Student: The target is a bacterial DUF971 domain-containing protein, and a tyrosine on one of its strands stands out at the binding site. What does a 94-residue minibinder place against it?

Target sequence: MPTRPVDLKKADEQTLQIDWEDGETSFYPLAFLRRRCPCASCEEARHAKTASNPFRVLQPHEIITDQVTVVRAEVVGRYALHFDWSDGHHEGIYTFDFLRELAQEEVCRKLKEEREQTKG

Starting binder: MSDLEKLEKMLESLAEAFAEKYGEEGEEFKEEGSEFVKEVLKKYKSSLEAAKALDEFFEEYAELGDEEFRDLLYDMQYEIFKHLRRYYRRRRRR

Tutor: That tyrosine is the target's Y79, met by the binder's D55 in helix 3 and Q77, Y78 and F81 in helix 4. All the structures and binding effects we discuss are computed, not measured. Each variant is compared with the parent, the best design so far, and substitutions are always in the binder.

Student: What happens with L48I, Q77E and F81I together?

Tutor: Predicted affinity decreases sharply. In the parent, L48 rests on the target's H82 and I93, while Q77 and F81 both lie against the target's Y79. The variant has no reliable docked structure, so its contacts are unknown. Losing an aromatic ring or adding a charge beside that tyrosine could each be costly.

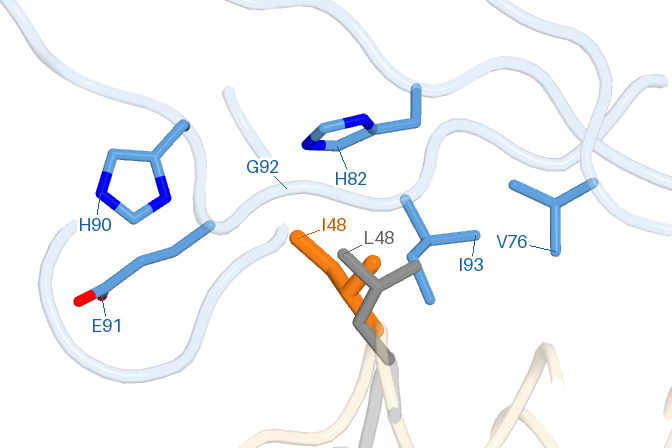
L48I near target H82, E91 and I93, with the old side chain gray, the new one orange and target residues blue. Throughout, dashed lines are the polar contacts of just the one model drawn; some don't hold up in repeat predictions, and the text doesn't count them.

Student: And D75L, Y78V and R92I?

Tutor: This is expected to be a much weaker binder. All three sit in helix 4: D75 grazes the target's M1, Y78 packs against target Y79, T95 and D97, and R92 hydrogen-bonds to target S41. No convincing placement emerges. Valine probably cannot span what the tyrosine covers, though the other substitutions may contribute.

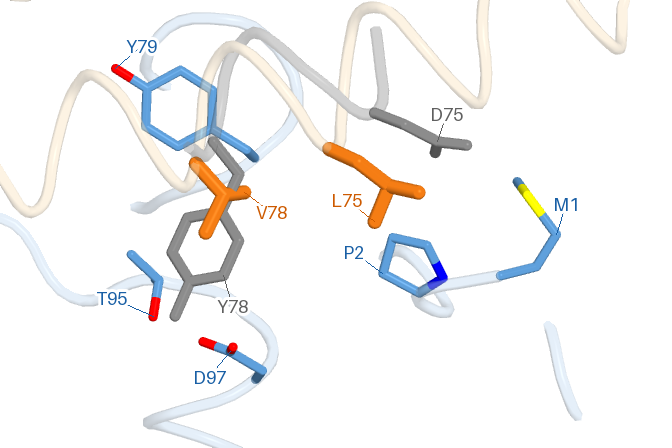
Y78V and D75L with target M1, P2, Y79, T95 and D97.

Student: How about D55T, D75R and R89I?

Tutor: The predicted effect is negative. The parent's D55 hydrogen-bonds to target Y79, and its R89 to the backbone of target P38. Threonine is shorter than arginine's neighbour isoleucine is bulky only in a loose sense; what matters is that both branch near the backbone, which helices tend to disfavor. With the docking uncertain, that remains a guess.

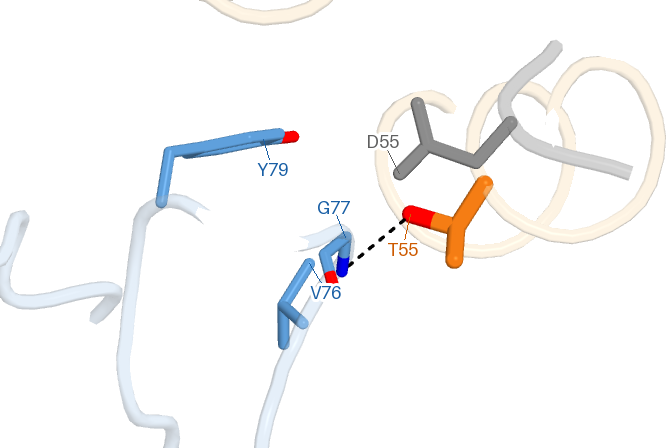
D55T beside target V76, G77 and Y79.

Student: What about K52R, D55V and R89F?

Tutor: That combination is predicted to be strongly deleterious. The parent's K52, in helix 3, forms a salt bridge with target E74. Arginine keeps the charge, but valine and phenylalanine side chains cannot make the hydrogen bonds of D55 and R89. There is no trustworthy complex to show which change matters.

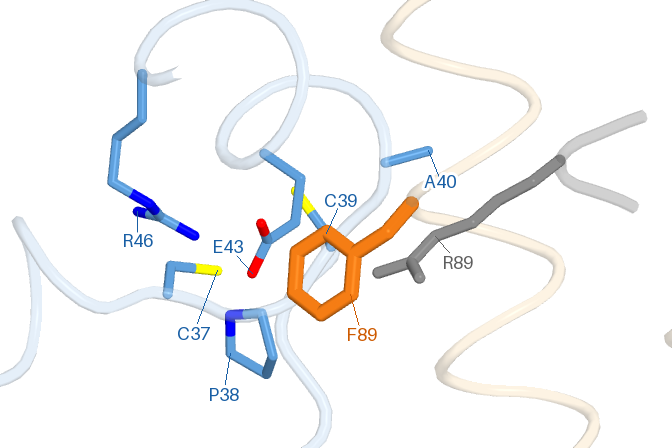
R89F laid onto the earlier design's pose, near target P38, A40 and E43.

Student: And S47G, K52Y and R89N?

Tutor: Predicted affinity decreases. The parent's S47 only brushes target I93, but glycine may loosen helix 3. Tyrosine removes the charge facing target E74, and asparagine has far less reach than arginine toward target P38. The binder's placement is again unresolved, so these are only possibilities.

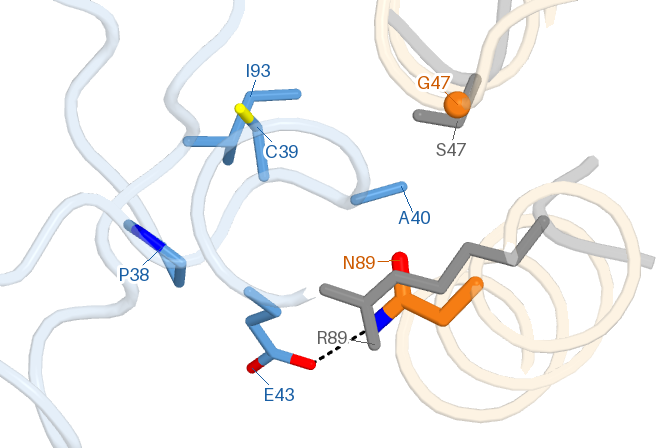
R89N and S47G with target P38, A40, E43 and I93.

Student: What do L48V and R92A do?

Tutor: The predicted effect is positive, and this becomes the parent. V48 keeps the target's H82 and I93 and adds E91 and G92. A92 trades the hydrogen bond to target S41 for packing on target A40. Elsewhere, binder K52 gains target H82 and binder R89 gains target E43, while binder D55 and E59 lose target Y79 and R78, respectively. Smaller side chains may let the binder settle differently, but neither can be credited alone.

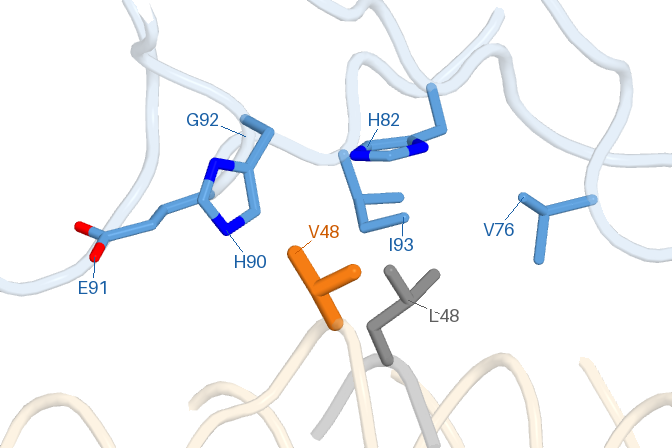
L48V among target H82, E91, G92 and I93.

Student: What about F81M by itself?

Tutor: Predicted affinity falls steeply. The parent's F81 packs against the target's Y79, I93 and T95, and with methionine no dependable binding mode remains. Both side chains are hydrophobic, so I infer that this patch needs the broad, rigid face of a ring.

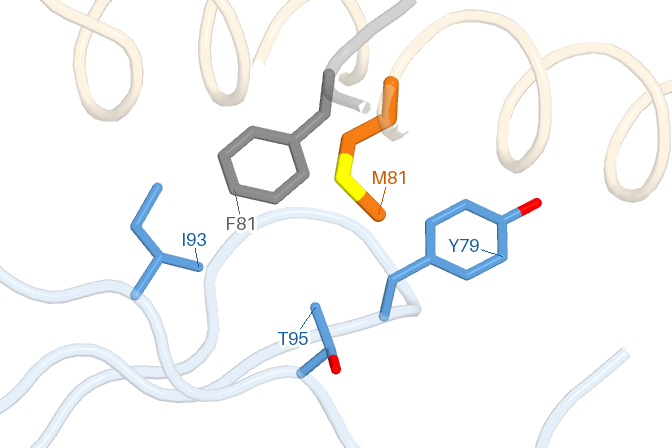
F81M against target Y79, I93 and T95.

Student: And A51Q with K52R?

Tutor: The pair is expected to make a much weaker binder. The parent's A51, in helix 3, lightly touches target V76, Y79 and I93, while K52 engages target E74 and H82. Glutamine may crowd that hydrophobic spot with a polar group, but no clear docking emerges, and arginine could share the blame.

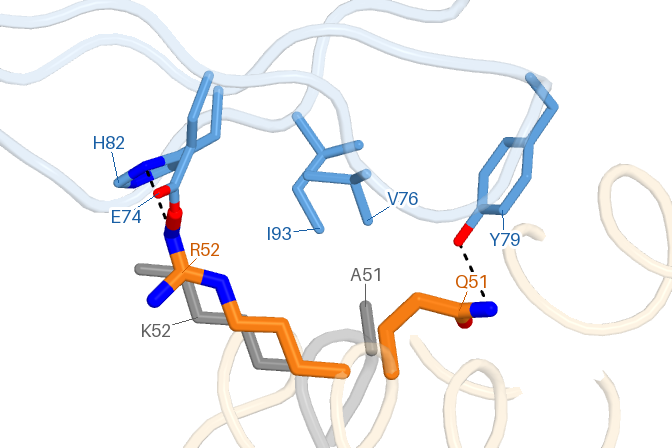
K52R and A51Q with target E74, V76, Y79, H82 and I93.

Student: How do D71E, Y78W and A92V fare?

Tutor: Their predicted effect is strongly negative. In this parent, D71 has no lasting contact, A92 rests on target A40, and Y78 packs against target P2, Y79 and T95 while hydrogen-bonding to target D97. Tryptophan is bulkier and lacks the hydroxyl, which may spoil that fit, although the variant cannot be placed well enough to tell.

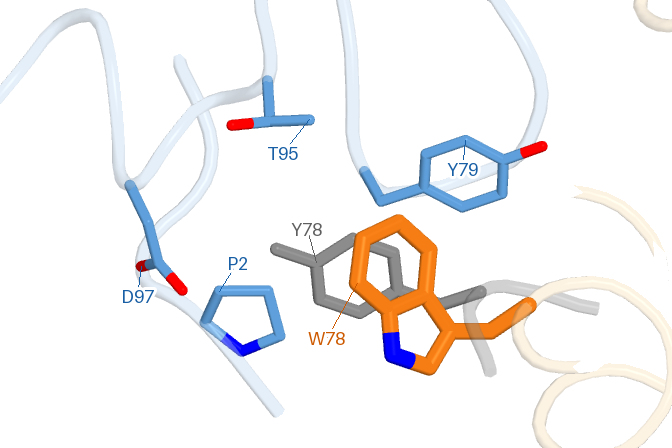
Y78W near target P2, Y79, T95 and D97.

Student: What does Y74Q do alone?

Tutor: It is predicted to be highly deleterious. The parent's Y74, in helix 4, lies against the target's M1 and R78; with glutamine, the complex is no longer well defined. An aromatic face suits both methionine and arginine, and a flexible amide is probably a poor replacement.

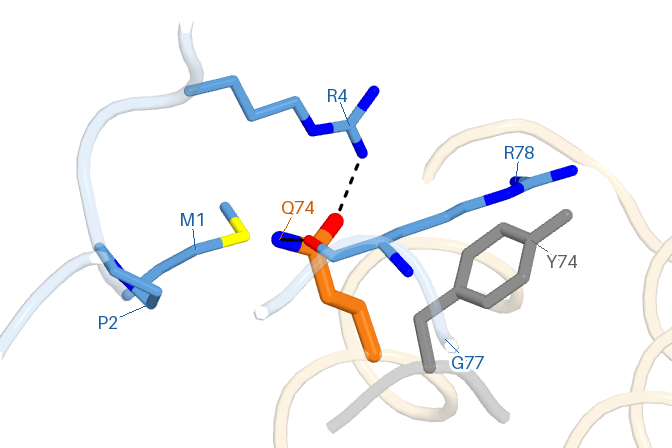
Y74Q beside target M1, G77 and R78.

Student: And Y74P with Y88R?

Tutor: Predicted affinity again decreases greatly, without a credible docked structure. The ring that meets target M1 and R78 is gone, and proline may also disrupt helix 4. The parent's Y88 only skims target A40, and its role cannot be separated out.

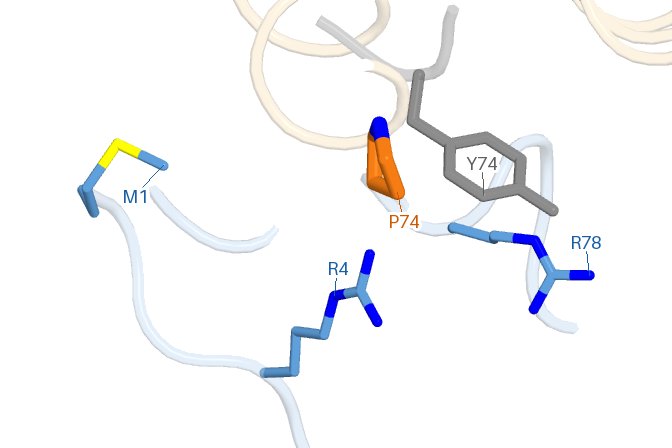
Y74P with target M1, R4 and R78.

Student: What about E31R, V48Y and R89Y?

Tutor: This is expected to be a stronger binder, and all three carry forward. Y48 packs on target H82, H90 and E91, giving up G92 and I93; its ring plausibly suits the histidines. Y89 keeps the hydrogen bond to target P38's backbone and packs on target P38 and A40, without arginine's salt bridge to target E43. Binder K52 loses target H82, and position 31, in helix 2, makes no steady contact either way. The gain belongs to the set.

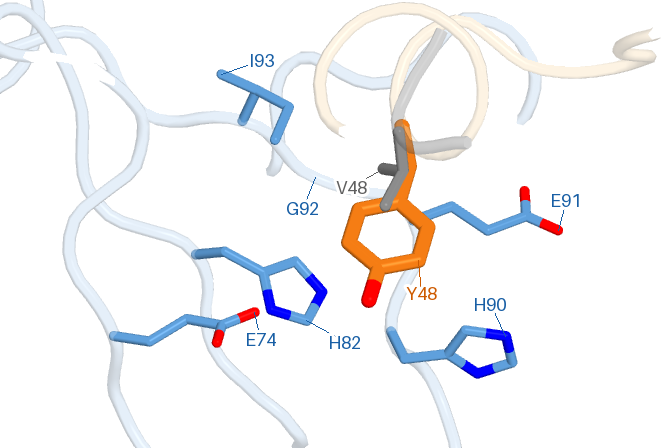
V48Y among target H82, H90, E91 and I93.

Student: And Y78F alone?

Tutor: The predicted effect is negative. F78 still packs on target P2 and Y79, but loses target T95 and the hydrogen bond to target D97. Only the hydroxyl differs, so it seems to help anchor the ring.

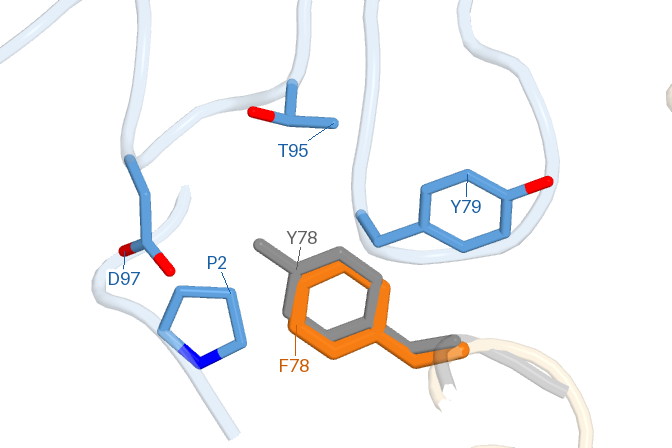
Y78F with target P2, Y79, T95 and D97.

Student: What happens with A51I?

Tutor: A weaker binder is expected. Isoleucine packs on target I93, as alanine does. Binder D55 and Y74 gain target V76 and G77, respectively, but binder Y78 loses target T95 and binder Y89 loses its packing on target P38. The extra bulk may shift the helices, which would also fit the result with glutamine.

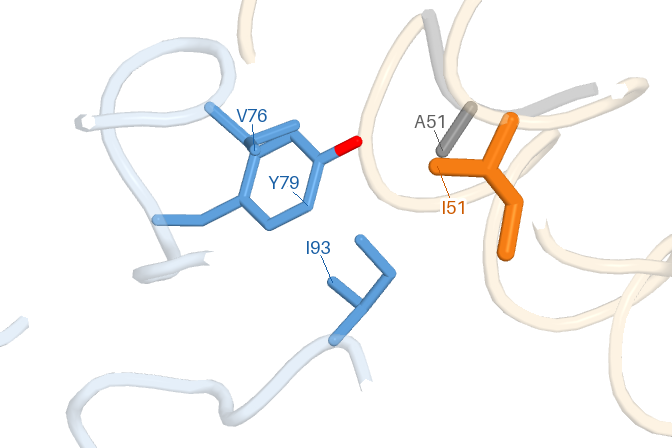
A51I near target V76, Y79 and I93.

Student: And E59K?

Tutor: Predicted affinity increases, making this the parent. Neither residue at this helix 3 position holds a steady target contact. Binder D55 and Y74 gain target V76 and G77, and binder Y89 loses packing on target P38. Those same shifts accompany A51I, so the contacts do not explain the gain.

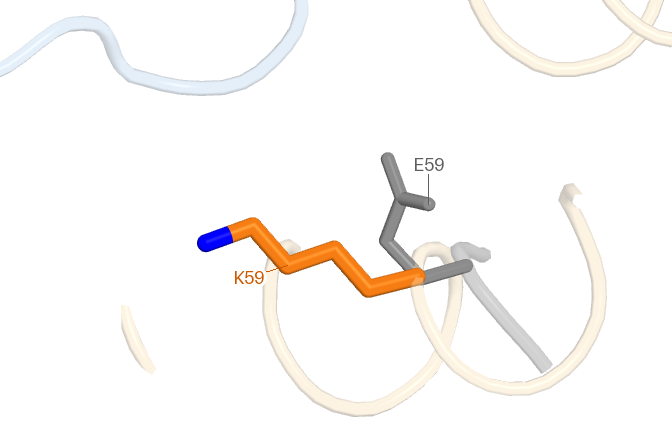
E59K, with no target residue close enough to be drawn.

Student: What about A15G, K42E and K52M?

Tutor: The combination is predicted to be beneficial and is kept. Positions 15 and 42, in helices 1 and 2, have no stable target contact before or after. M52 exchanges the salt bridge to target E74 for packing on target V76. A flexible hydrophobic chain suits valine, though methionine's own contribution is not isolated.

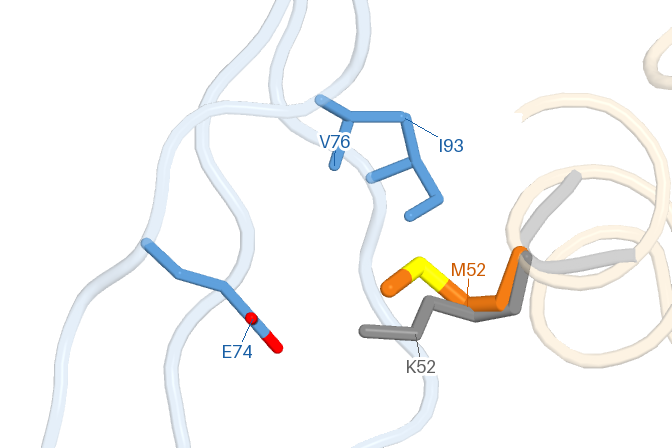
K52M with target E74, V76 and I93.

Student: And L41F, S47Q and R91L?

Tutor: Predicted affinity decreases. Positions 41 and 91 stay clear of the target, while Q47 gains only glancing contact with target P38, C39 and A40, and binder A92 regains packing on target A40. These contacts do not account for the decline.

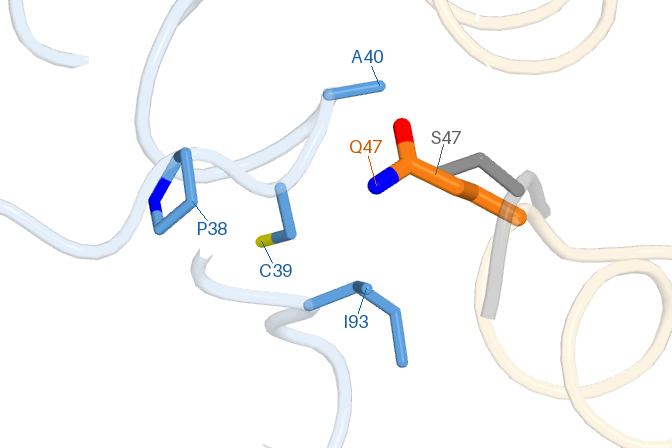
S47Q near target P38, C39, A40 and I93.

Student: Which design is best overall?

Tutor: The one carrying A15G, E31R, K42E, L48Y, K52M, E59K, R89Y and R92A. It is expected to be a far stronger binder than the start, and its interface is modelled with confidence.

Final binder: MSDLEKLEKMLESLGEAFAEKYGEEGEEFKREGSEFVKEVLEKYKSSYEAAMALDEFFKEYAELGDEEFRDLLYDMQYEIFKHLRRYYYRRARR

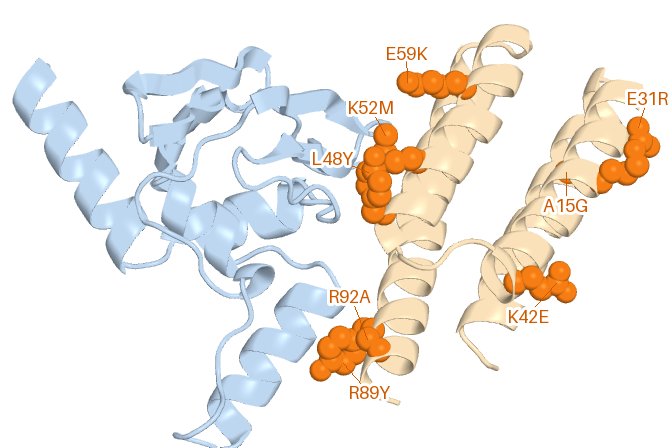
The final complex, with the target pale blue, the binder pale orange and side chains that differ from the start as orange spheres.

Student: So what does this target want from a binder?

Tutor: The predictions favor three aromatic side chains on helix 4, each supported by a single substitution: Y74 against target G77 and R78, Y78 with its hydroxyl on target D97, and F81 over target Y79, I93 and T95. On helix 3, they favor a small residue at 51, facing target I93.

With less certainty, because they arrive in groups, they favor tyrosine at 48 against target H82 and H90, methionine at 52 on target V76, tyrosine at 89, finally resting on target E43, and alanine at 92. Lysine at 59 is favored for unclear reasons. In the final model, binder D55 hydrogen-bonds to target G77's backbone, binder Q77 lies on target Y79, and binder D71 forms a salt bridge with target R78, though binder R70 puts a like charge nearby.

The predictions argue against removing the rings at 74 and 81, dropping the hydroxyl at 78, or adding bulk at 51.